Scientist: The target is a peptidase propeptide and YPEB domain-containing protein from Gammaproteobacteria.

Target sequence, whose residues take no prefix: MKKLIAISCITGLTLTSASAFADNISTEKTTLLVEQGIIMPLETLEEKALAIKPGQITDRDLEQDDGRYEYELDIRQEDGRKWDITLDASSGEAIKIELDD

Starting antibody Fv, numbered sequentially along its heavy (H:) and light (L:) chains: VH: EVQLQQSGAELVKPGSSVKISCKTSGDTSTPYDMNWVKQSHGKSLEWIGNIFPFSGKARYNQKFKGKATLTVDKSSSTAYIQLNSLTSEDSAVYYCARAVWTPGGGGTWLFDYWGQGTTLTVSS VL: DIVMTQSPASLSASVGDTVTITCRASEFIRIPLTWYQQKQGGSPQLLVYAASNLADAVPSRFSGSGSGTQFSLKINRLQPEDFGTYYCQHYNFDRGAFGGGTKLEIK

Predicted starting complex, target first:
């Protein structure tokens, strides 16, 4: 299981130690993408995901795939079920909702 | 349609605490955060802070840290602000307002629905 | 912190007039500002968002413009229901700032 990576450092130094995804996006670039209206704020995307599957977000990652930004979330529910949710970061629409068990 | 209904006016003594509620009804399918805004008599609006209803994460204007505490009860769709150690300077109208993100045009937040306001009077 | 400087603080005008209210940000803002209308006794109501987009049911006599640090709200052919106080706002979910307001009064 991958460590939960919070986007918390604006220096770009702190993306290490977690499993890297291709095209990892720095905190600074994430801020710019939100300010330009290219993606929704990450906390807003998390609200959408939690409305779909209530629980605890245990992992989160912003990816770029072929010009599209995707926000990937792992959510653990109180009954122990784990969900993998991928949202289109620009529209907030769910691309994938999968039970991970 | 969305409606935000706040609890009624409060008349309290200095040093006490108060809790003001904001119940959301109607279509809540759009993700939002709930904001609290203070309007002192004859003065501009001051942003107090916000809270995300599903995660429960709250953020505060530095001026209001220690004064205000924001909470949410998801089961009743009700947000709360608690104000502590009240003084006459806390007398104001307090609004809840939801903020939604709209992409396009460079993206922006907008407070699309506001509560009716709750008048707090702290009498000496 | 960003400061929104709104002018004028008050304005007297007659029905039928055209008025302009301005708002200046203390620094360049990429997320455009929002305008609210507050009628006496009421809550603020969304009027214009993203500098120039009218909220639902807002009459076309309202228009917003501007970018960066300088923004304005124009009201053509004032109607009796337009009197009240107008606020500009910059909001980024972790902080926000309102202008000081413009009270628009009937002359």
């Amino acid at each position: 299981m991958k460590k939960l990576i919070a986007i918390s450092c604006i220096t770009g130094l702190t993306l290490t130690s977690a499993s890297a995804f291709a095209d990892n996006i720095s905190t600074e670039k994430t801020t710019l993408l939100v300010e330009q209206g290219i993606i929704m704020p990450l906390e807003t995307l998390e609200e959408k995901a939690l409305a779909i599957k209530p629980g605890q977000i245990t992992d989160r990652d912003l990816e770029q795939d072929d010009g599209r930004y995707e926000y990937e979330l792992d959510i653990r529910q109180e009954d122990g079920r784990k969900w993998d949710i991928t949202l289109d970061a620009s529209s907030g629409e769910a691309i994938k909702i999968e039970l991970d068990d | 349609e969305v409606q935000l209904q706040q609890s009624g006016a409060e008349l309290v003594k200095p040093g006490s605490s108060v809790k003001i509620s904001c119940k959301t009804s109607g279509d809540t399918s759009t993700p939002y955060d709930m904001n609290w805004v203070k309007q002192s008599h004859g003065k501009s609006l001051e942003w107090i802070g916000n809270i995300f209803p599903f995660s429960g994460k709250a953020r505060y204007n530095q001026k209001f840290k220690g004064k205000a505490t924001l909470t949410v009860d998801k089961s009743s769709s009700t947000a709360y602000i608690q104000l502590n150690s009240l003084t006459s300077e806390d007398s104001a109208v307090y609004y809840c307002a939801r903020a939604v993100w709209t992409p396009g045009g460079g993206g922006t937040w907008l407070f699309d629905y506001w509560g009716q306001g709750t008048t707090l009077t702290v009498s000496s | 912190d960003i400061v929104m400087t709104q002018s004028p603080a008050s304005l007297s005008a007659s029905v039928g007039d055209t008025v302009t209210i301005t708002c200046r940000a203390s620094e360049f803002i990429r997320i455009p500002l929002t305008w609210y209308q507050q009628k006496q006794g009421g809550s603020p109501q969304l009027l214009v968002y993203a500098a120039s987009n009218l909220a639902d049911a807002v009459p076309s006599r309202f228009s917003g413009s501007g970018s960066g640090t300088q923004f304005s709200l124009k009201i053509n052919r004032l109607q009796p229901e337009d009197f009240g106080t107008y606020y500009c706002q910059h909001y980024n979910f972790d902080r926000g700032a309102f202008g000081g307001g413009t009270k628009l009064e009937i002359k």

All structures and effects on binding are computed estimates, untested by experiment.

How does L:R30Y affect recognition of the target?

Colleague: Predicted recognition suffers, so the starting design remains our template, the best design so far. In CDR-L1, arginine rests against E35, while tyrosine touches both E35 and Q36. The extra contact may not repay losing a positive charge beside a glutamate, at least in this setting.

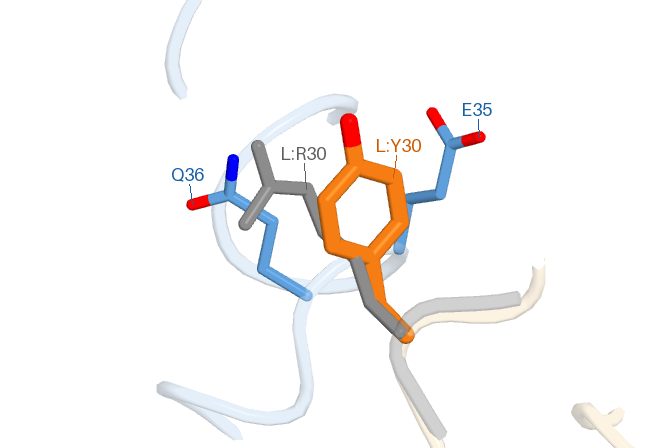
L:R30Y near E35 and Q36, with the old binder laid onto the new pose, the old side chain gray, the new one orange and target residues blue. These views use one predicted model apiece and draw its polar contacts as dashes; only those that persist from model to model count as bonds in the text.

Scientist: Is L:F93Y favourable or unfavourable for binding?

Colleague: Favourable, by prediction, and this mutant becomes the template. Either ring lies against E43 from CDR-L3, so the contacts don't explain the gain. Tyrosine's hydroxyl may simply suit such polar surroundings better.

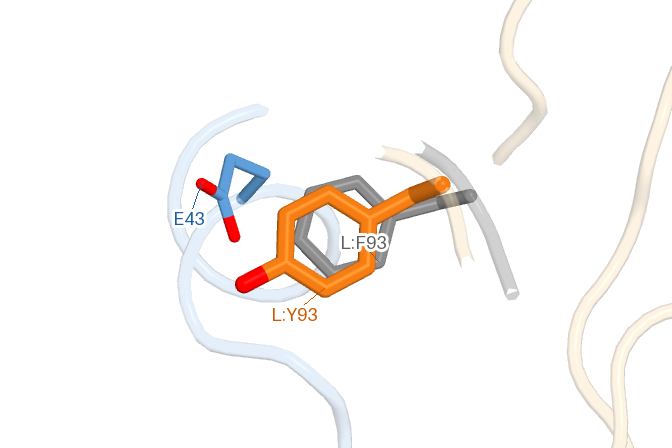
L:F93Y beside target residue E43.

Scientist: Is H:F52L an upgrade?

Colleague: No, a predicted downgrade, and it is dropped. Phenylalanine in CDR-H2 spans E43 and E47, whereas the smaller leucine reaches only E47. The pose shifts, and H:W101 loses P41, suggesting that the ring helps seat this template on the target helix.

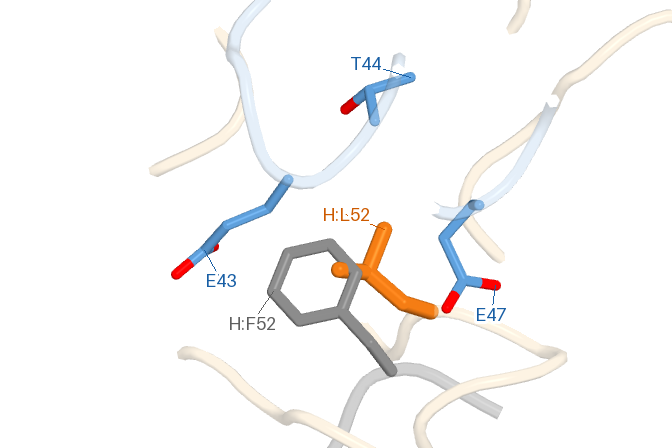
H:F52L with target residues E43, T44 and E47.

Scientist: Does a mutant with H:F52L, H:F54Y and L:R30Y bind more poorly or more strongly than the template?

Colleague: Modelled binding is comparable, so the template stays. In a shifted pose, H:L52 reaches both E43 and E47, and L:Y30 adds Q36. H:Y54, also in CDR-H2, keeps the backbone hydrogen bond to E47 but loses A51. Two of these substitutions hurt alone, and the contacts don't clearly explain why the trio breaks even.

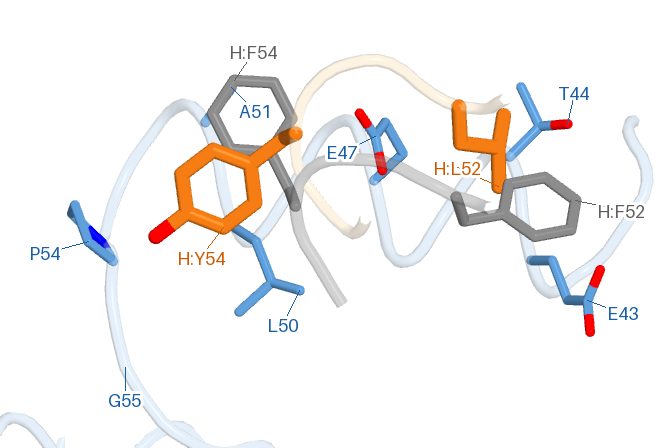
H:F52L and H:F54Y with target residues including E43, E47, L50 and A51.

Scientist: Is binding worse or better with H:F54W?

Colleague: Neither; it is predicted to be about unchanged, and phenylalanine stays. Tryptophan keeps E47, L50 and A51 and extends to P54. The hydrogen bond to E47 comes from the binder's backbone, which may be why ring size matters little.

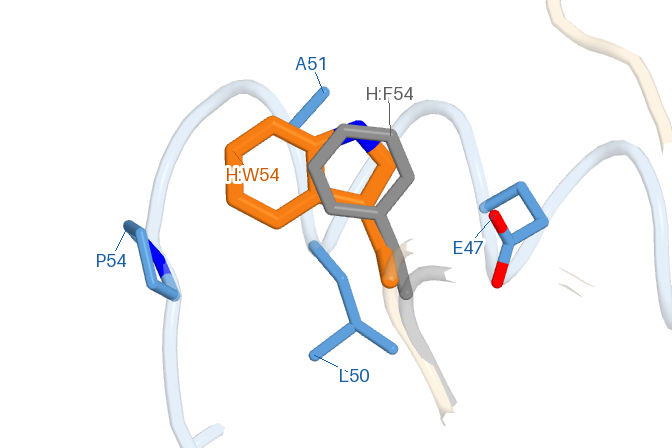
H:F54W with target residues E47, L50, A51 and P54.

Scientist: What do H:P31I, H:F54Y and H:G106Q together do to recognition?

Colleague: Recognition is expected to suffer, so none is kept. In CDR-H1, isoleucine retains proline's contact with K48 but trades T44 for E47, while H:Y54 loses A51. In CDR-H3, glycine's backbone hydrogen bond with G37 passes to H:G107, and the glutamine only grazes Q36 and G37. No one substitution can be blamed.

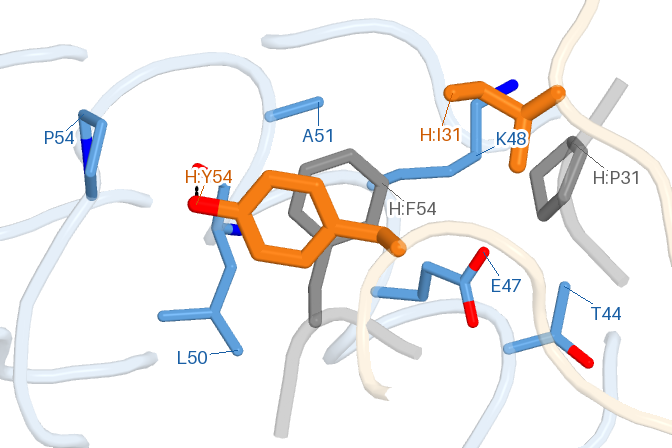
H:P31I and H:F54Y with target residues including T44, E47, K48 and L50.

Scientist: Is combining H:F54Y, H:G106Q and L:R30Y favourable or unfavourable?

Colleague: Unfavourable in the models, leaving the template as it is. H:Y54 preserves phenylalanine's contacts, L:Y30 adds Q36, and H:Q106 hydrogen-bonds to the Q36 backbone as H:G107 takes over G37. However, H:P31 loses T44 and H:W101 loses P41, which may outweigh the new bonds.

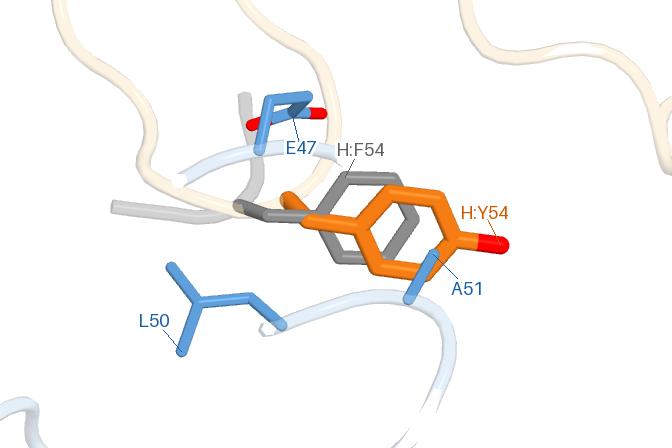
H:F54Y with target residues E47, L50 and A51.

Scientist: Is pairing just H:F52L and H:F54Y an upgrade?

Colleague: No, a computed downgrade, and the pair is set aside. Both positions keep their partners, but H:P31 leaves T44, L:R30 moves from E35 to Q36, and L:Y93 moves from E43 to V34. The cost may lie in these indirect rearrangements.

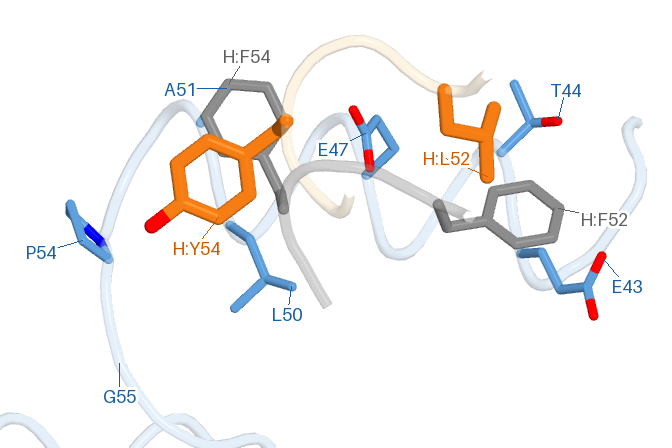
H:F52L and H:F54Y with target residues including E43, E47, L50 and A51.

Scientist: With H:F52L, L:R30Y and L:D94Y, is binding weaker or stronger than the template's?

Colleague: It is predicted to be stronger, and all three enter the template. The CDR-L3 aspartate has no lasting contact, whereas tyrosine lies against T31, V34 and E35. The pose shifts, with H:L52 keeping E43 and E47 and L:Y30 touching Q36 instead of E35. Replacing an idle negative charge with a ring plausibly suits this acidic surface, though this mutant alone can't assign credit.

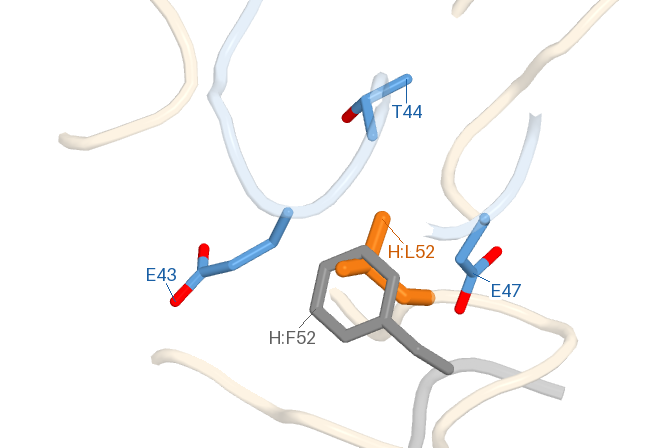
H:F52L with target residues E43, T44 and E47.

Scientist: Is binding worse or better with H:F54Y alone?

Colleague: Neither, by prediction, so the template stands. Tyrosine loses L50 but keeps the packing and backbone bond with E47. This mutant differs only by L:D94Y from the earlier trio that merely matched the previous template, which points to L:Y94 as a source of the gain.

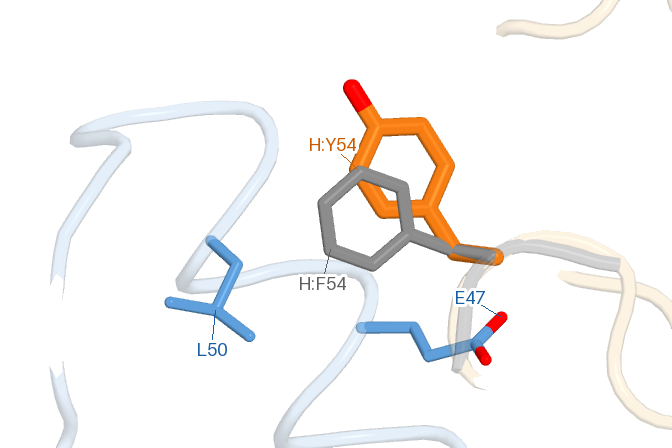
H:F54Y beside target residues E47 and L50.

Scientist: How does recognition respond to H:F54V, L:Y30R and L:Y94E?

Colleague: It suffers in the models, and none carries forward. H:V54 keeps E47 and L50, and L:R30 leaves Q36 to form a salt bridge with E35. L:E94, however, gives up T31, V34 and E35 and finds no stable partner. Losing that ring and restoring a negative charge is a likely cost, though it isn't isolated here.

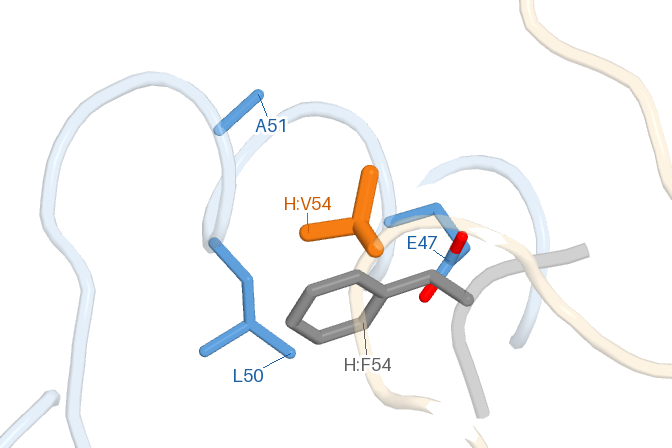
H:F54V with target residues E47, L50 and A51.

Scientist: Is H:P31I with H:G106Q favourable or unfavourable?

Colleague: Favourable for predicted binding, and both join the template. Proline touches only M40 here, while isoleucine also reaches K48. Glycine now just brushes G37, while glutamine hydrogen-bonds to the Q36 backbone. Either could be responsible. The pair fares worse alongside H:F54Y on the earlier template, perhaps because glycine there has a backbone bond to give up.

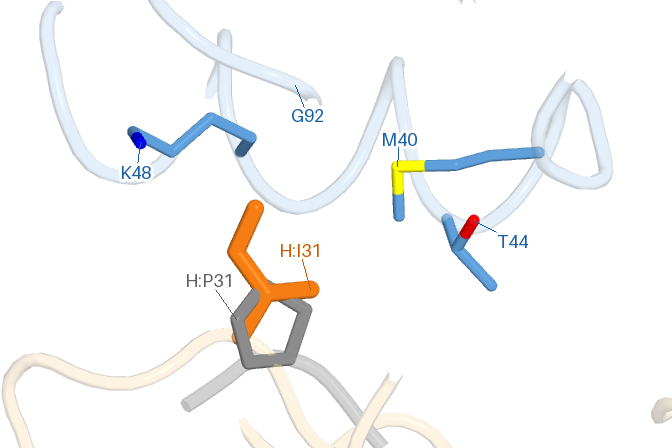
H:P31I with target residues M40, T44, K48 and G92.

Scientist: Is H:F54Y an upgrade on this template?

Colleague: No, more of a predicted sidegrade, so phenylalanine remains. Tyrosine holds E47 and A51 but lets go of L50 and P54. Those outer contacts appear to count for little while the backbone bond to E47 persists.

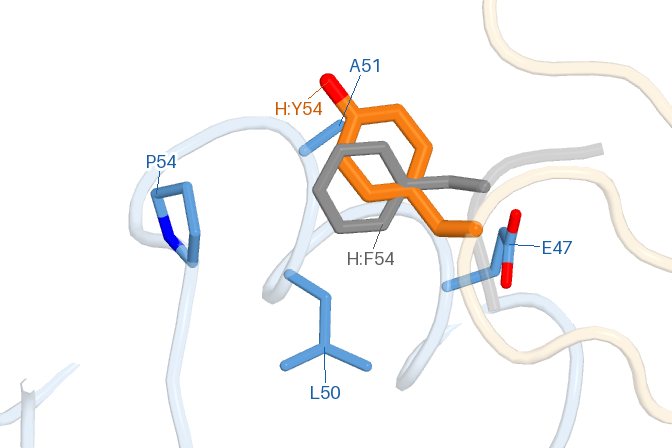
H:F54Y with target residues E47, L50, A51 and P54.

Scientist: Does H:F54Y with H:G105P bind more poorly or more strongly than the template?

Colleague: Expected binding is comparable, and neither is adopted. H:Y54 keeps E47 and L50 but loses A51 and P54. Neither glycine nor proline at H:105 steadily touches the target, so CDR-H3 seems to tolerate a stiffer residue there without profiting.

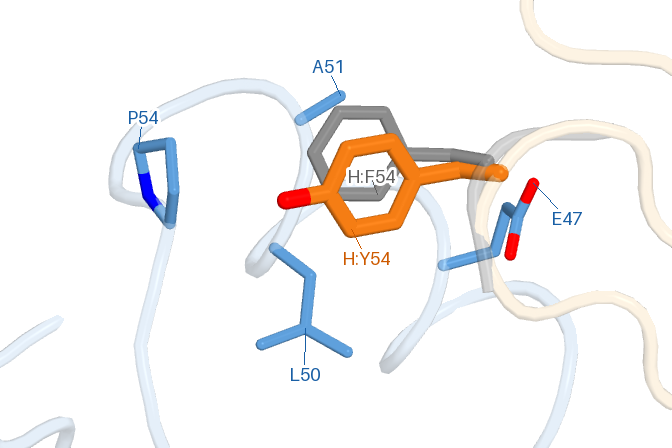
H:F54Y near target residues E47, L50, A51 and P54.

Scientist: Is binding worse or better with H:P53L, H:F54Y and L:Y30R?

Colleague: Worse, as modelled, so the template holds. Leucine at H:53, like proline, only skims E47. H:Y54 loses A51 and P54, L:R30 loses E35, and elsewhere L:Y93 comes away from E43 and T44. Since H:F54Y alone looks neutral, suspicion falls on removing a proline that may shape CDR-H2, or the CDR-L1 ring.

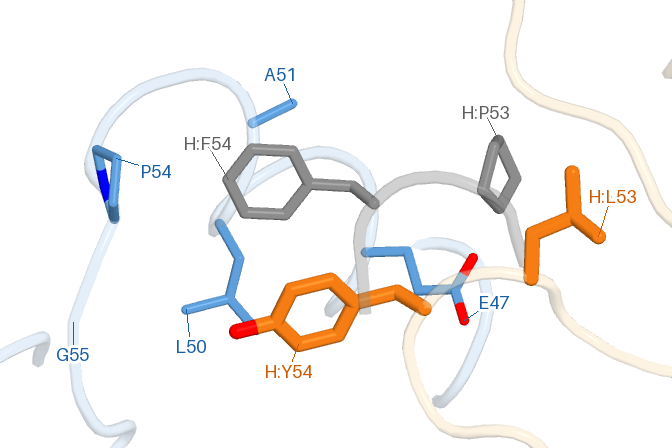
H:P53L and H:F54Y with target residues including E47, L50, A51 and P54.

Scientist: What is the effect of H:S55R and L:I31T on recognition?

Colleague: Predicted recognition suffers, and both are discarded. Serine in CDR-H2 hydrogen-bonds to E47 through its side chain and backbone. Arginine keeps the backbone bond and makes salt bridges with E46 and E47, but approaches the like-charged R60, while H:F54 loses A51 and P54. In CDR-L1, threonine turns isoleucine's packing against G37 into glancing contacts from V34 to G37. Repulsion, crowding or lost packing could each outweigh the salt bridges.

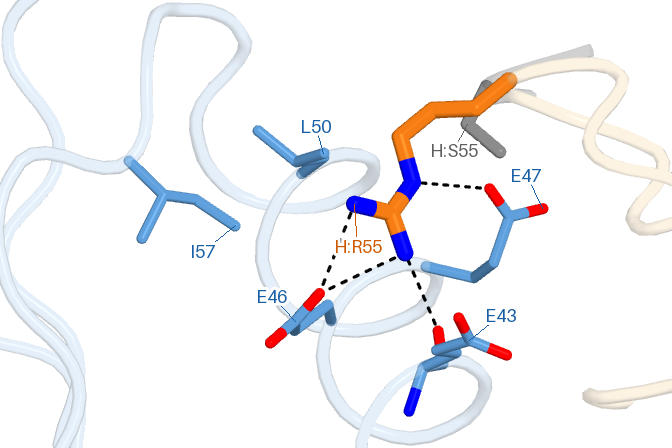
H:S55R with target residues E43, E46, E47, L50 and I57.

Scientist: Is H:W101M with L:Y94H favourable or unfavourable?

Colleague: Strongly unfavourable by prediction, so neither is kept. Tryptophan in CDR-H3 covers G37, I39 and M40 and hydrogen-bonds to the S90 backbone; methionine loses I39 and that bond. L:Y94 now lies against V34, P41 and E43 and hydrogen-bonds to E43, whereas histidine scarcely reaches V34. Both large rings probably matter, though their shares can't be separated.

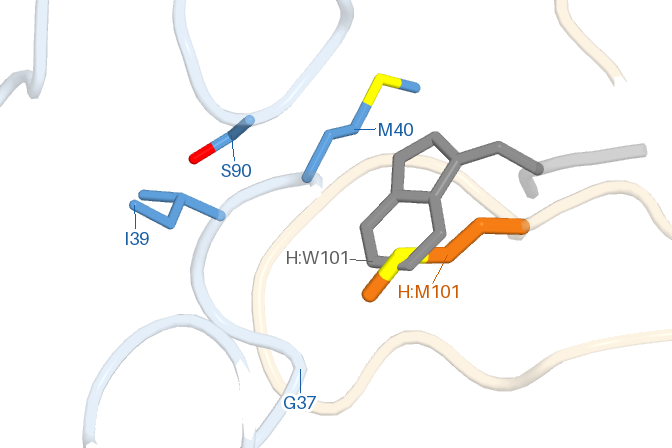
H:W101M with target residues G37, I39, M40 and S90.

Scientist: Which design is best overall?

Colleague: The template carrying H:P31I, H:F52L, H:G106Q, L:R30Y, L:F93Y and L:D94Y. It is predicted to be far better than the start, with a confidently modelled interface.

Its sequence is: VH: EVQLQQSGAELVKPGSSVKISCKTSGDTSTIYDMNWVKQSHGKSLEWIGNILPFSGKARYNQKFKGKATLTVDKSSSTAYIQLNSLTSEDSAVYYCARAVWTPGGQGTWLFDYWGQGTTLTVSS VL: DIVMTQSPASLSASVGDTVTITCRASEFIYIPLTWYQQKQGGSPQLLVYAASNLADAVPSRFSGSGSGTQFSLKINRLQPEDFGTYYCQHYNYYRGAFGGGTKLEIK

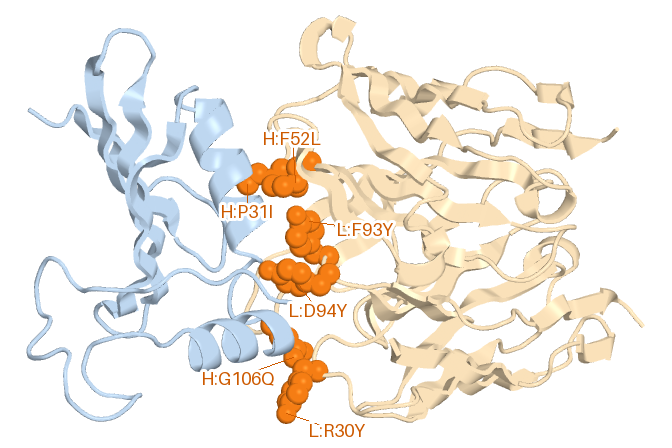
The whole final complex, with the target pale blue, the binder pale orange and side chains that differ from the start as orange spheres.

Scientist: What does this target want from a binder?

Colleague: The predictions favour large aromatics that can also hydrogen-bond: tyrosines at L:93 and L:94 around P41 and E43, and tryptophan at H:101 against I39, M40 and S90. H:W109 adds packing on P41 and T44. E47 is held by the backbone of H:54, where phenylalanine, tyrosine and tryptophan perform alike, and by the small, polar H:S55.

Other preferences depend on context. Leucine at H:52 and tyrosine at L:30 each hurt alone but are accommodated alongside L:Y94. On that background, the models favour hydrophobic H:I31 near M40 and K48 paired with polar H:Q106 at Q36.

The predictions argue against an acid at L:94 and against shrinking H:101 and L:94 together. More tentatively, they favour keeping H:P53 and L:I31. Although the site is rich in glutamate, the mutants that introduce arginine all fare worse, albeit with other substitutions present, so a new salt bridge is no assurance of better predicted binding.